# Reshaping a nanobody against a DUF4926 protein

The target was a small DUF4926 domain-containing protein from a Chloroflexia bacterium. Its site combined a patch of strands, bearing hydrophobic and acidic side chains, with neighbouring loops.

Target sequence: MHEYDIVEVTSDHPELAPGLTSGTRGVIVDLPANSSVAAVEFALSGDIDVFLLDVGQLRPVNASNRQGFDISQD

Starting nanobody: QVQLQESGGGLVQAGGSLRLSCAASGSISSIDRMTWYRQAPGKQREWVATMYKTGFVLYASSVEGRFTLSRDNAKNTVYLQMNSLKPEDTAVYYCNLRLRGVDYWGQGTQVTVSS

Predicted starting complex, target first:
Amino acid sequence: MHEYDIVEVTSDHPELAPGLTSGTRGVIVDLPANSSVAAVEFALSGDIDVFLLDVGQLRPVNASNRQGFDISQD
Amino acid sequence: QVQLQESGGGLVQAGGSLRLSCAASGSISSIDRMTWYRQAPGKQREWVATMYKTGFVLYASSVEGRFTLSRDNAKNTVYLQMNSLKPEDTAVYYCNLRLRGVDYWGQGTQVTVSS
């Protein structure tokens, strides 16, 4: 897992935010080399926020978006 | 030092389309992310969309499906395509660029959507 990887949470985190449910996608914006805690940026309820999550609570998503290509789907 | 210039704003009827541009004047090879915000008179600044250096985009729920963020790497320019515009989209739109942990802001471009 690396900075700017696309990840999803594997469980609900209502203690962090009501909309942060299993499968919510975000982007790692900070992951220090010897840390198990990532700063992950999510778009929740029409806003963007950063939350601290253990990497064990995250699953990598396919890296097909790593090349500035068209992402008009969704 | 990077400078940003937004363009493409204007007056448009509801249901219409506009494309905003955010052109960077310096090297942007190390861009971490690019974000659009908007601010209507008397309201707090609202996040619209963010594109990361990987090409992944997050959208605010109020614009998802109507707005599309894209970039032209050769021109160091990010575009916001706005379709199906509504009067509630009326605001000054600001481009923000994060480069190596430092945020740069444009001066904003006015979008006005009439009924």

Residues are numbered sequentially along each chain, without an antibody numbering scheme. All structures and binding outcomes were computed, not measured.

At the start, the nanobody's CDR2 loop lay across the target's Tyr4, Ile6, Val27, Glu41 and Ala43, flanked by contacts from CDR1 and the framework. A script chose swaps in the nanobody, and each variant was compared with the baseline, the best design up to then.

## 1. Position 59

With tryptophan in place of Tyr59 in CDR2, predicted affinity rose. Both rings only grazed the target's Ala43, so that contact did not explain the gain, though the pose shifted. Trp59 joined the baseline.

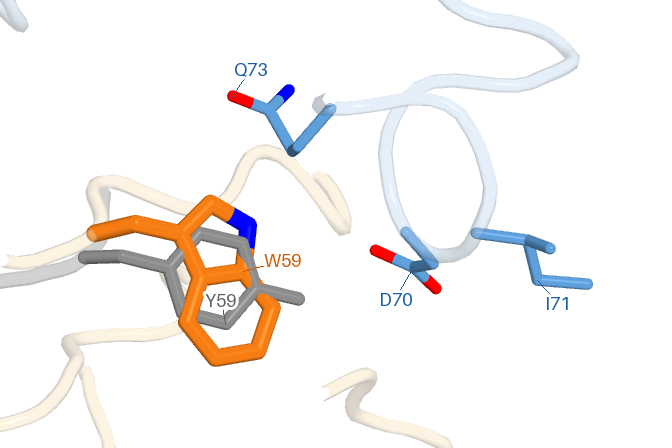
Tryptophan in place of Tyr59 near the target's Asp70, Ile71 and Gln73, with the old side chain gray, the new orange and the target blue. These views use one predicted model apiece and draw its polar contacts as dashes; the text follows the consensus of the predictions, so the two can differ.

## 2. Position 57

Following a swap to histidine in place of CDR2's Val57, modelled binding was about unchanged. Valine had no steady partner, while histidine rested against the target's Asp70 in a shifted pose. The new contact brought no clear benefit, and valine stayed.

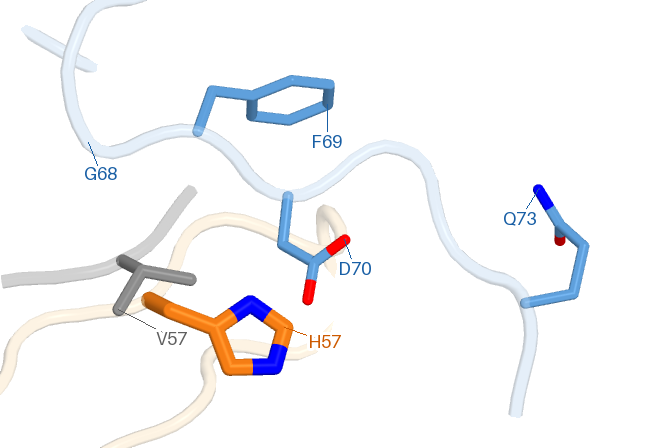
Histidine at 57, near the target's Phe69 and Asp70.

## 3. Positions 52 and 54

Alanine in place of Tyr52, with leucine in place of Thr54, was predicted to fall far behind the baseline. No reliable pose emerged. Tyr52 had covered the target's Tyr4 and Val27 and hydrogen-bonded to Glu41, whereas Thr54 only brushed the target. Losing the tyrosine seemed the likelier cause.

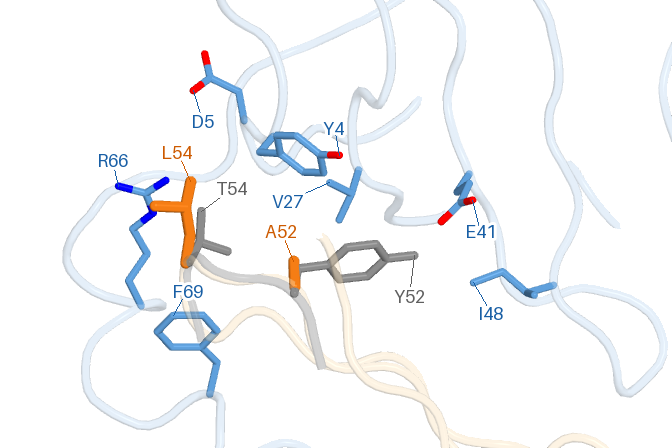
Alanine at 52 and leucine at 54, overlaid on the earlier pose by the target's Tyr4, Glu41 and Arg66.

## 4. Positions 55 and 58

Once methionine stood in place of Gly55 and isoleucine in place of Leu58, expected affinity dropped. Gly55 had lacked a steady contact, and Leu58 had leaned on the target's Ala43. Isoleucine branches nearer the backbone and may have fitted poorly, but the uncertain pose left either swap suspect.

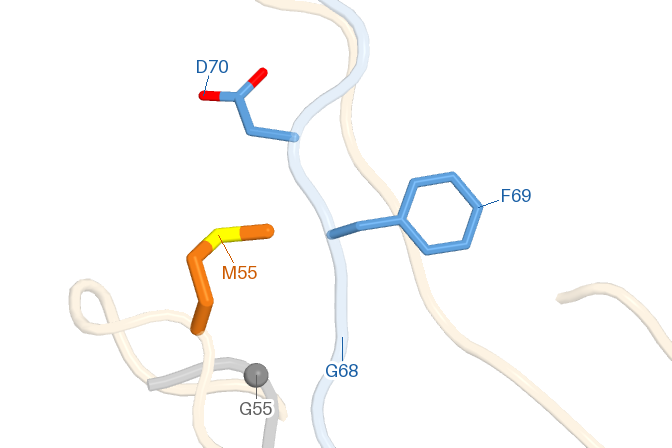
Methionine at 55, near the target's Gly68, Phe69 and Asp70.

## 5. Position 57

Proline in place of Val57 impaired modelled binding. Valine had no stable contact to lose, yet the complex became uncertain. Proline restricts the backbone and lacks an amide hydrogen, which may have disturbed CDR2.

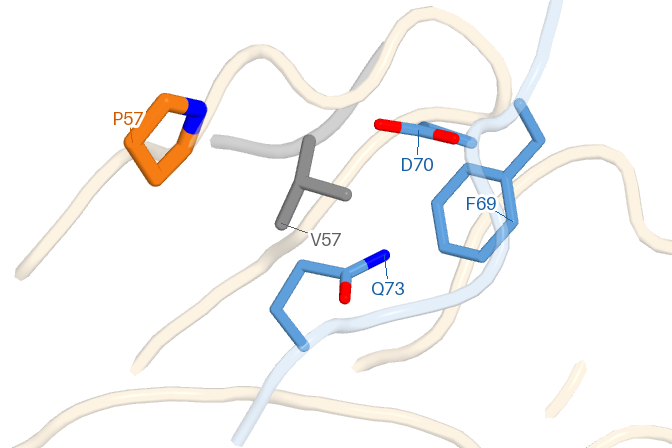
Proline at 57, near the target's Phe69, Asp70 and Gln73.

## 6. Positions 56 and 58

Threonine in place of Phe56, with tyrosine in place of Leu58, ranked below the baseline in the predictions. The old residues had covered the target's hydrophobic Ile6, Val27 and Ala43. One side chain shrank while the other grew, and no dependable pose showed which mattered.

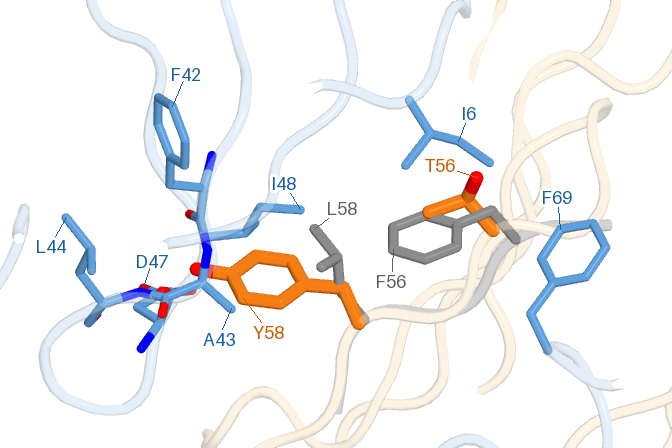
Threonine at 56 and tyrosine at 58, overlaid on the earlier pose by the target's Ile6, Ala43 and Ile48.

## 7. Positions 51 and 56

With lysine in place of both Met51 and Phe56, predicted affinity fell sharply. No convincing pose remained. Met51 had made no steady contact, but a charge where Phe56 met the target's Ile6 and Val27 could have been costly.

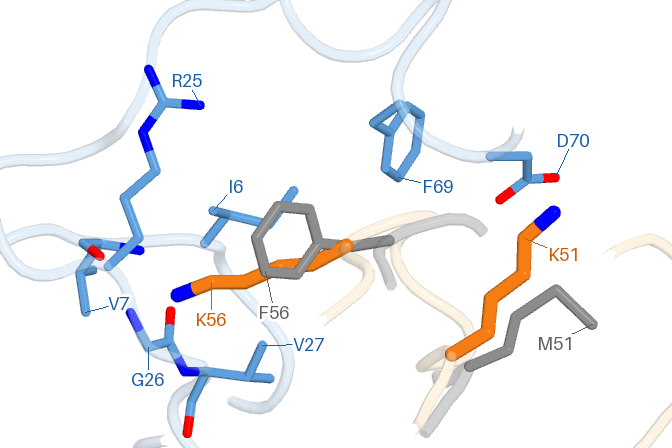
Lysines at 51 and 56, overlaid on the earlier pose by the target's Ile6, Val27 and Asp70.

## 8. Positions 31 and 55

Following methionine in place of CDR1's Ile31 and aspartate in place of Gly55, modelled binding improved. Position 31 had no steady partner before or after. Asp55, unlike glycine, settled against the target's Gly68 and formed a backbone-to-backbone hydrogen bond with it.

The nanobody's framework residues Arg71, Asn73 and Tyr79 also reached the target's Asp70, Ser72 and Ile71, respectively. Engaging this C-terminal tail plausibly helped, although neither swap was tested alone. Both entered the baseline.

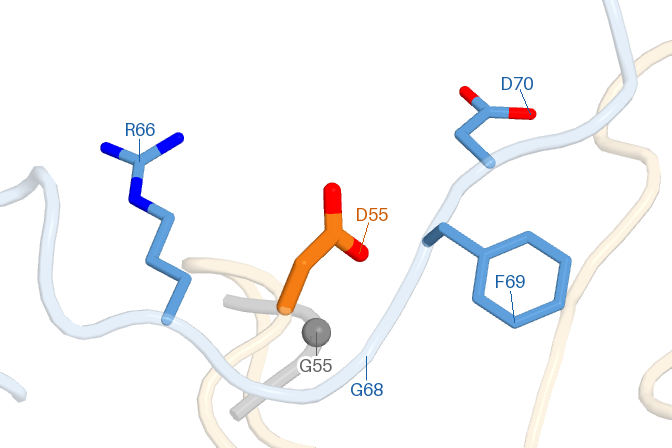
Aspartate at 55, near the target's Arg66, Gly68 and Phe69.

## 9. Position 52

Phenylalanine in place of Tyr52 was predicted to trail the baseline badly. It left no trustworthy pose, despite keeping a ring that could cover the target's Tyr4 and Val27. Only the hydroxyl was missing, suggesting that its hydrogen bond to the target's Glu41 anchored the interface.

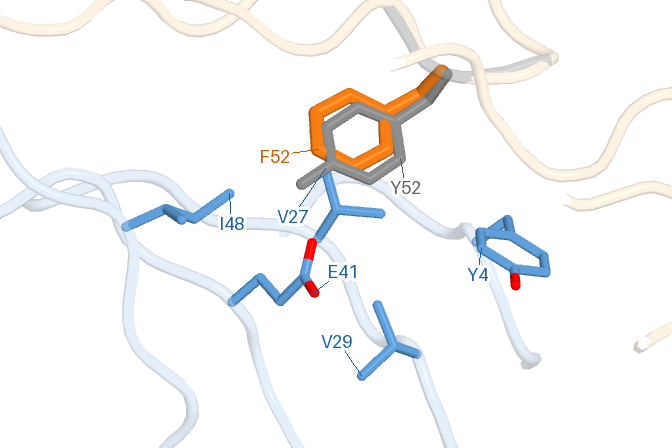
Phenylalanine at 52, overlaid on the earlier pose by the target's Tyr4, Val27 and Glu41.

## 10. Positions 52 and 56

With leucine in place of Tyr52 and tyrosine in place of Phe56, expected affinity was much lower. The pose was unresolved. Leucine could not hydrogen-bond to the target's Glu41, which may have been damage enough, while tyrosine added a polar group near the target's Ile6 and Val27.

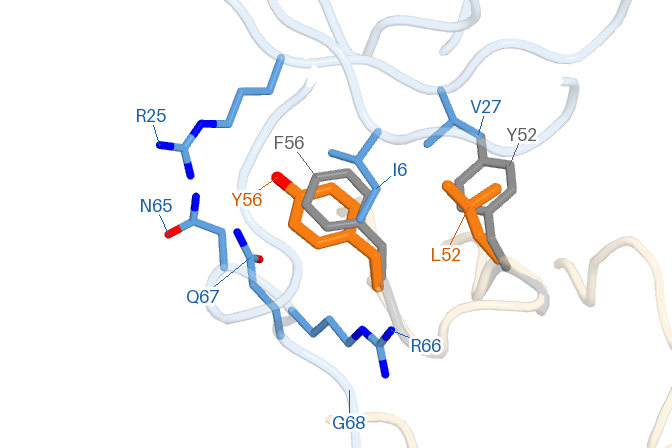
Leucine at 52 and tyrosine at 56, overlaid on the earlier pose by the target's Ile6, Val27 and Arg66.

## 11. Position 98

Phenylalanine in place of CDR3's Arg98 weakened modelled binding. Arginine had skimmed the target's Tyr4, while phenylalanine found no steady partner. The nanobody's Asp32 gained a hydrogen bond to Tyr4, but backbone bonds to the target's Gly68 and Phe69 vanished, hinting at an indirect cost along the tail.

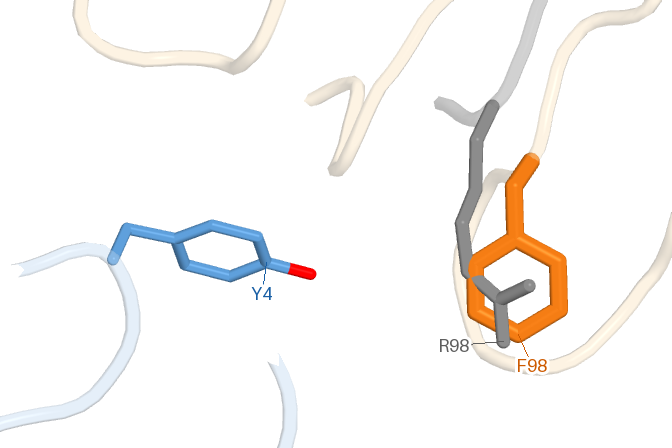
Phenylalanine at 98, near the target's Tyr4.

## 12. Position 50

Valine in place of CDR2's Thr50 came out far behind the baseline in the predictions. Threonine's faint contact with the target's Ile48 did not explain why the pose became unreliable. The two residues are similar in shape, so the hydroxyl may have supported the nanobody's own structure.

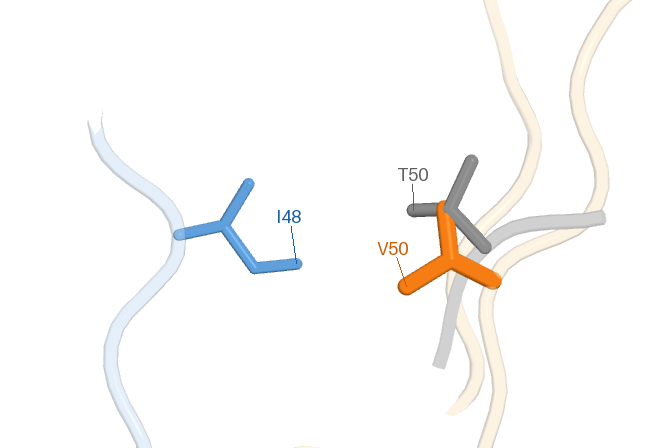
Valine at 50, near the target's Ile48.

## 13. Positions 32 and 51

Once glutamate stood in place of CDR1's Asp32 and lysine in place of Met51, predicted affinity declined. Glu32 kept the contact with the target's Tyr4 and added a hydrogen bond. Lys51 formed a salt bridge with the target's Asp70, where methionine had only brushed Gly68 and Phe69. But the pose shifted and hydrogen bonds to the target's Arg66 and Gly68 were lost, perhaps outweighing those additions.

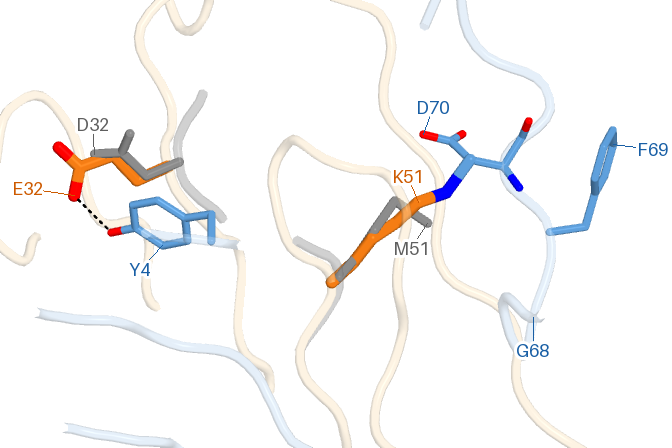
Glutamate at 32 and lysine at 51, near the target's Tyr4 and Asp70.

## 14. Positions 33 and 56

Following lysine in place of CDR1's Arg33 and glycine in place of Phe56, modelled binding improved greatly. Lysine preserved the salt bridge to the target's Glu41. Glycine gave up the packing on the target's Ile6 and Val27, only lightly touching Phe69 and Ile71.

The pose shifted, bringing the nanobody's Tyr52, Asp55 and Val57 against the target's Ile71, Gln67 and Gly68, respectively, while a few contacts, including a hydrogen bond to Arg66, disappeared. Removing the ring may have made room for the tail, though lysine's share was unknown. Both swaps were carried forward.

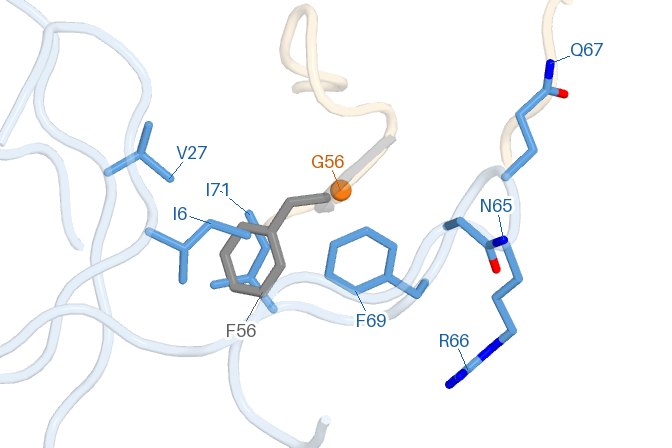
Glycine at 56, near the target's Ile6, Val27, Phe69 and Ile71.

## 15. Positions 53 and 56

Leucine in place of both Lys53 and Gly56 was predicted to land far below the baseline. No firm pose was found. Lys53 had rested on the target's Tyr4, and a side chain at 56 may have crowded the tail, so either swap could have contributed.

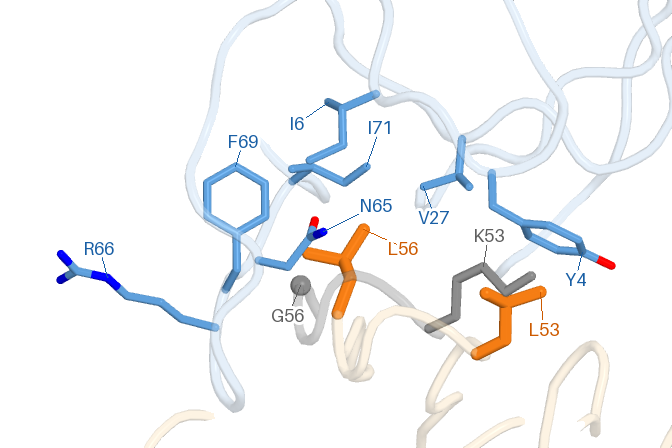
Leucines at 53 and 56, near the target's Tyr4, Phe69 and Ile71.

## 16. Positions 32 and 56

With glutamate in place of Asp32 and tryptophan in place of Gly56, expected affinity dropped steeply. Glu32 held the target's Tyr4 more loosely. Trp56 packed against the target's Ile6, Val27 and Arg66 and hydrogen-bonded to Asn65's backbone. However, the pose moved, Tyr52 lost the target's Ile71, and Asp55 lost Gln67 and Gly68. The large ring appeared to compete with the tail.

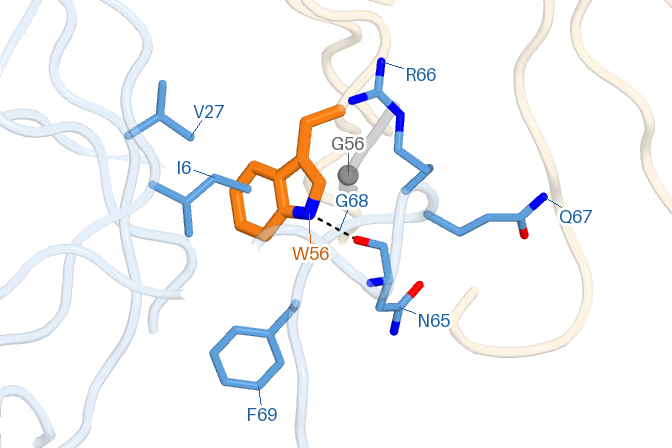
Tryptophan at 56, near the target's Ile6, Val27, Asn65 and Arg66.

## 17. Position 56

Arginine in place of Gly56 severely impaired modelled binding. The prediction gave no settled pose. This lone swap suggested that a long, charged side chain did not suit the hydrophobic space beside the target's Phe69 and Ile71.

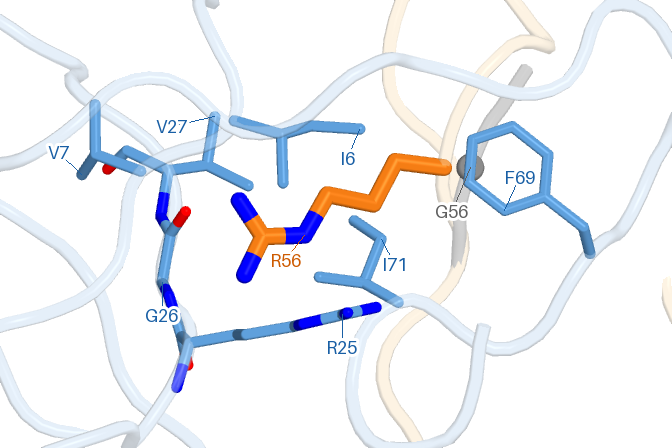
Arginine at 56, overlaid on the earlier pose by the target's Val27, Phe69 and Ile71.

## 18. Positions 53 and 59

Tyrosine in place of Lys53, with histidine in place of Trp59, finished far behind the baseline in the predictions. Lys53 had lain against the target's Tyr4, and Trp59 by now against Asp70. Both contacts may have suffered, but the doubtful pose could not separate them.

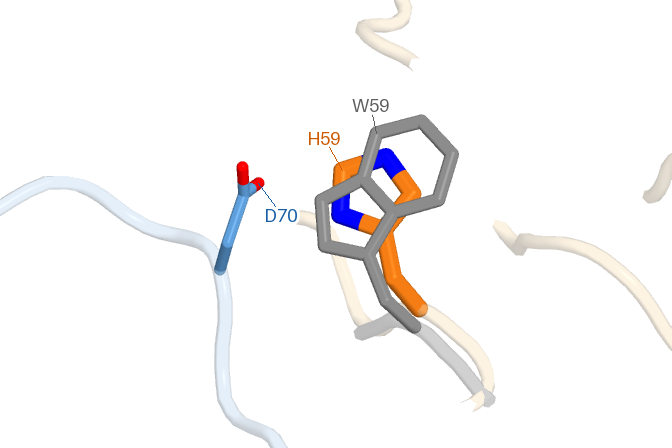
Histidine at 59, near the target's Asp70.

## 19. Positions 52 and 58

With methionine in place of Tyr52 and serine in place of Leu58, predicted affinity was far lower. No credible pose survived. Methionine lacked the hydroxyl that bonded to the target's Glu41, and small, polar serine was unlikely to replace leucine's packing against the target's Phe42, Ala43, Ile48 and Ile71.

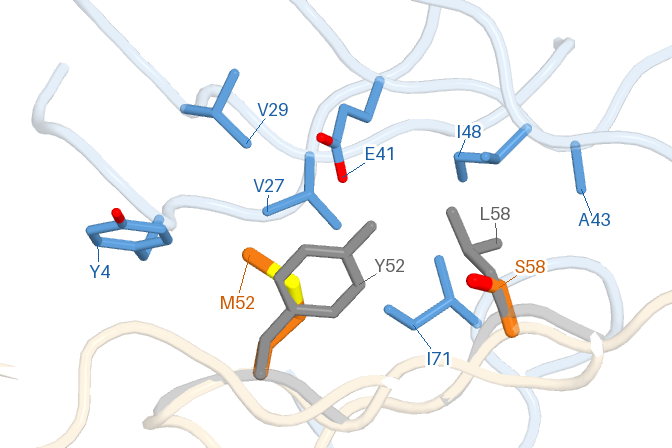
Methionine at 52 and serine at 58, overlaid on the earlier pose by the target's Glu41, Ala43 and Ile71.

## What this target wants

The best design was variant 14, carrying Met31, Lys33, Asp55, Gly56 and Trp59. It was predicted to bind far better than the start, with a confidently modelled interface.

Final nanobody: QVQLQESGGGLVQAGGSLRLSCAASGSISSMDKMTWYRQAPGKQREWVATMYKTDGVLWASSVEGRFTLSRDNAKNTVYLQMNSLKPEDTAVYYCNLRLRGVDYWGQGTQVTVSS

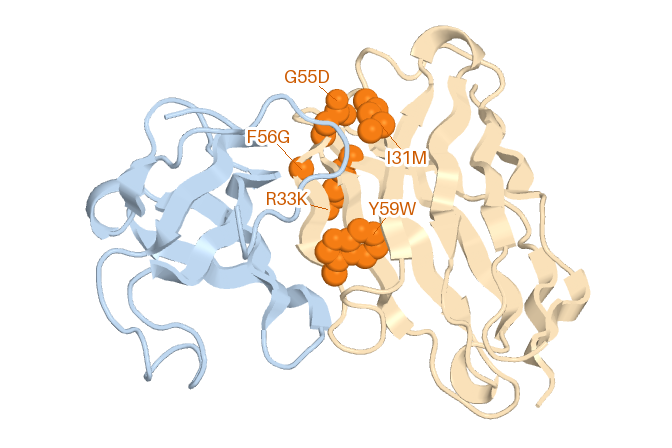
The final complex, with the target pale blue, the nanobody pale orange and changed side chains as orange spheres.

On the target's strands, the predictions favored the nanobody's Tyr52 and a positive residue at 33, both engaging the target's Glu41. Hydrophobic Trp47 and Leu58 covered the target's Ala43 and Ile48, while Asp32 and Lys53 rested on its Tyr4.

Along the tail, they favored Asp55, Gly56, Val57 and Trp59. Asp55 and Val57 made backbone hydrogen bonds with the target's Gly68, Phe69 and Ile71, and Trp59 lay against its Asp70. Most of these preferences came from paired swaps, so individual credit remained uncertain.

The predictions argued against losing the hydroxyl at 50 or 52, proline at 57, phenylalanine at 98, and bulky or charged side chains at 56. Extra contacts did not pay when they came at the expense of backbone pairing with the target's tail.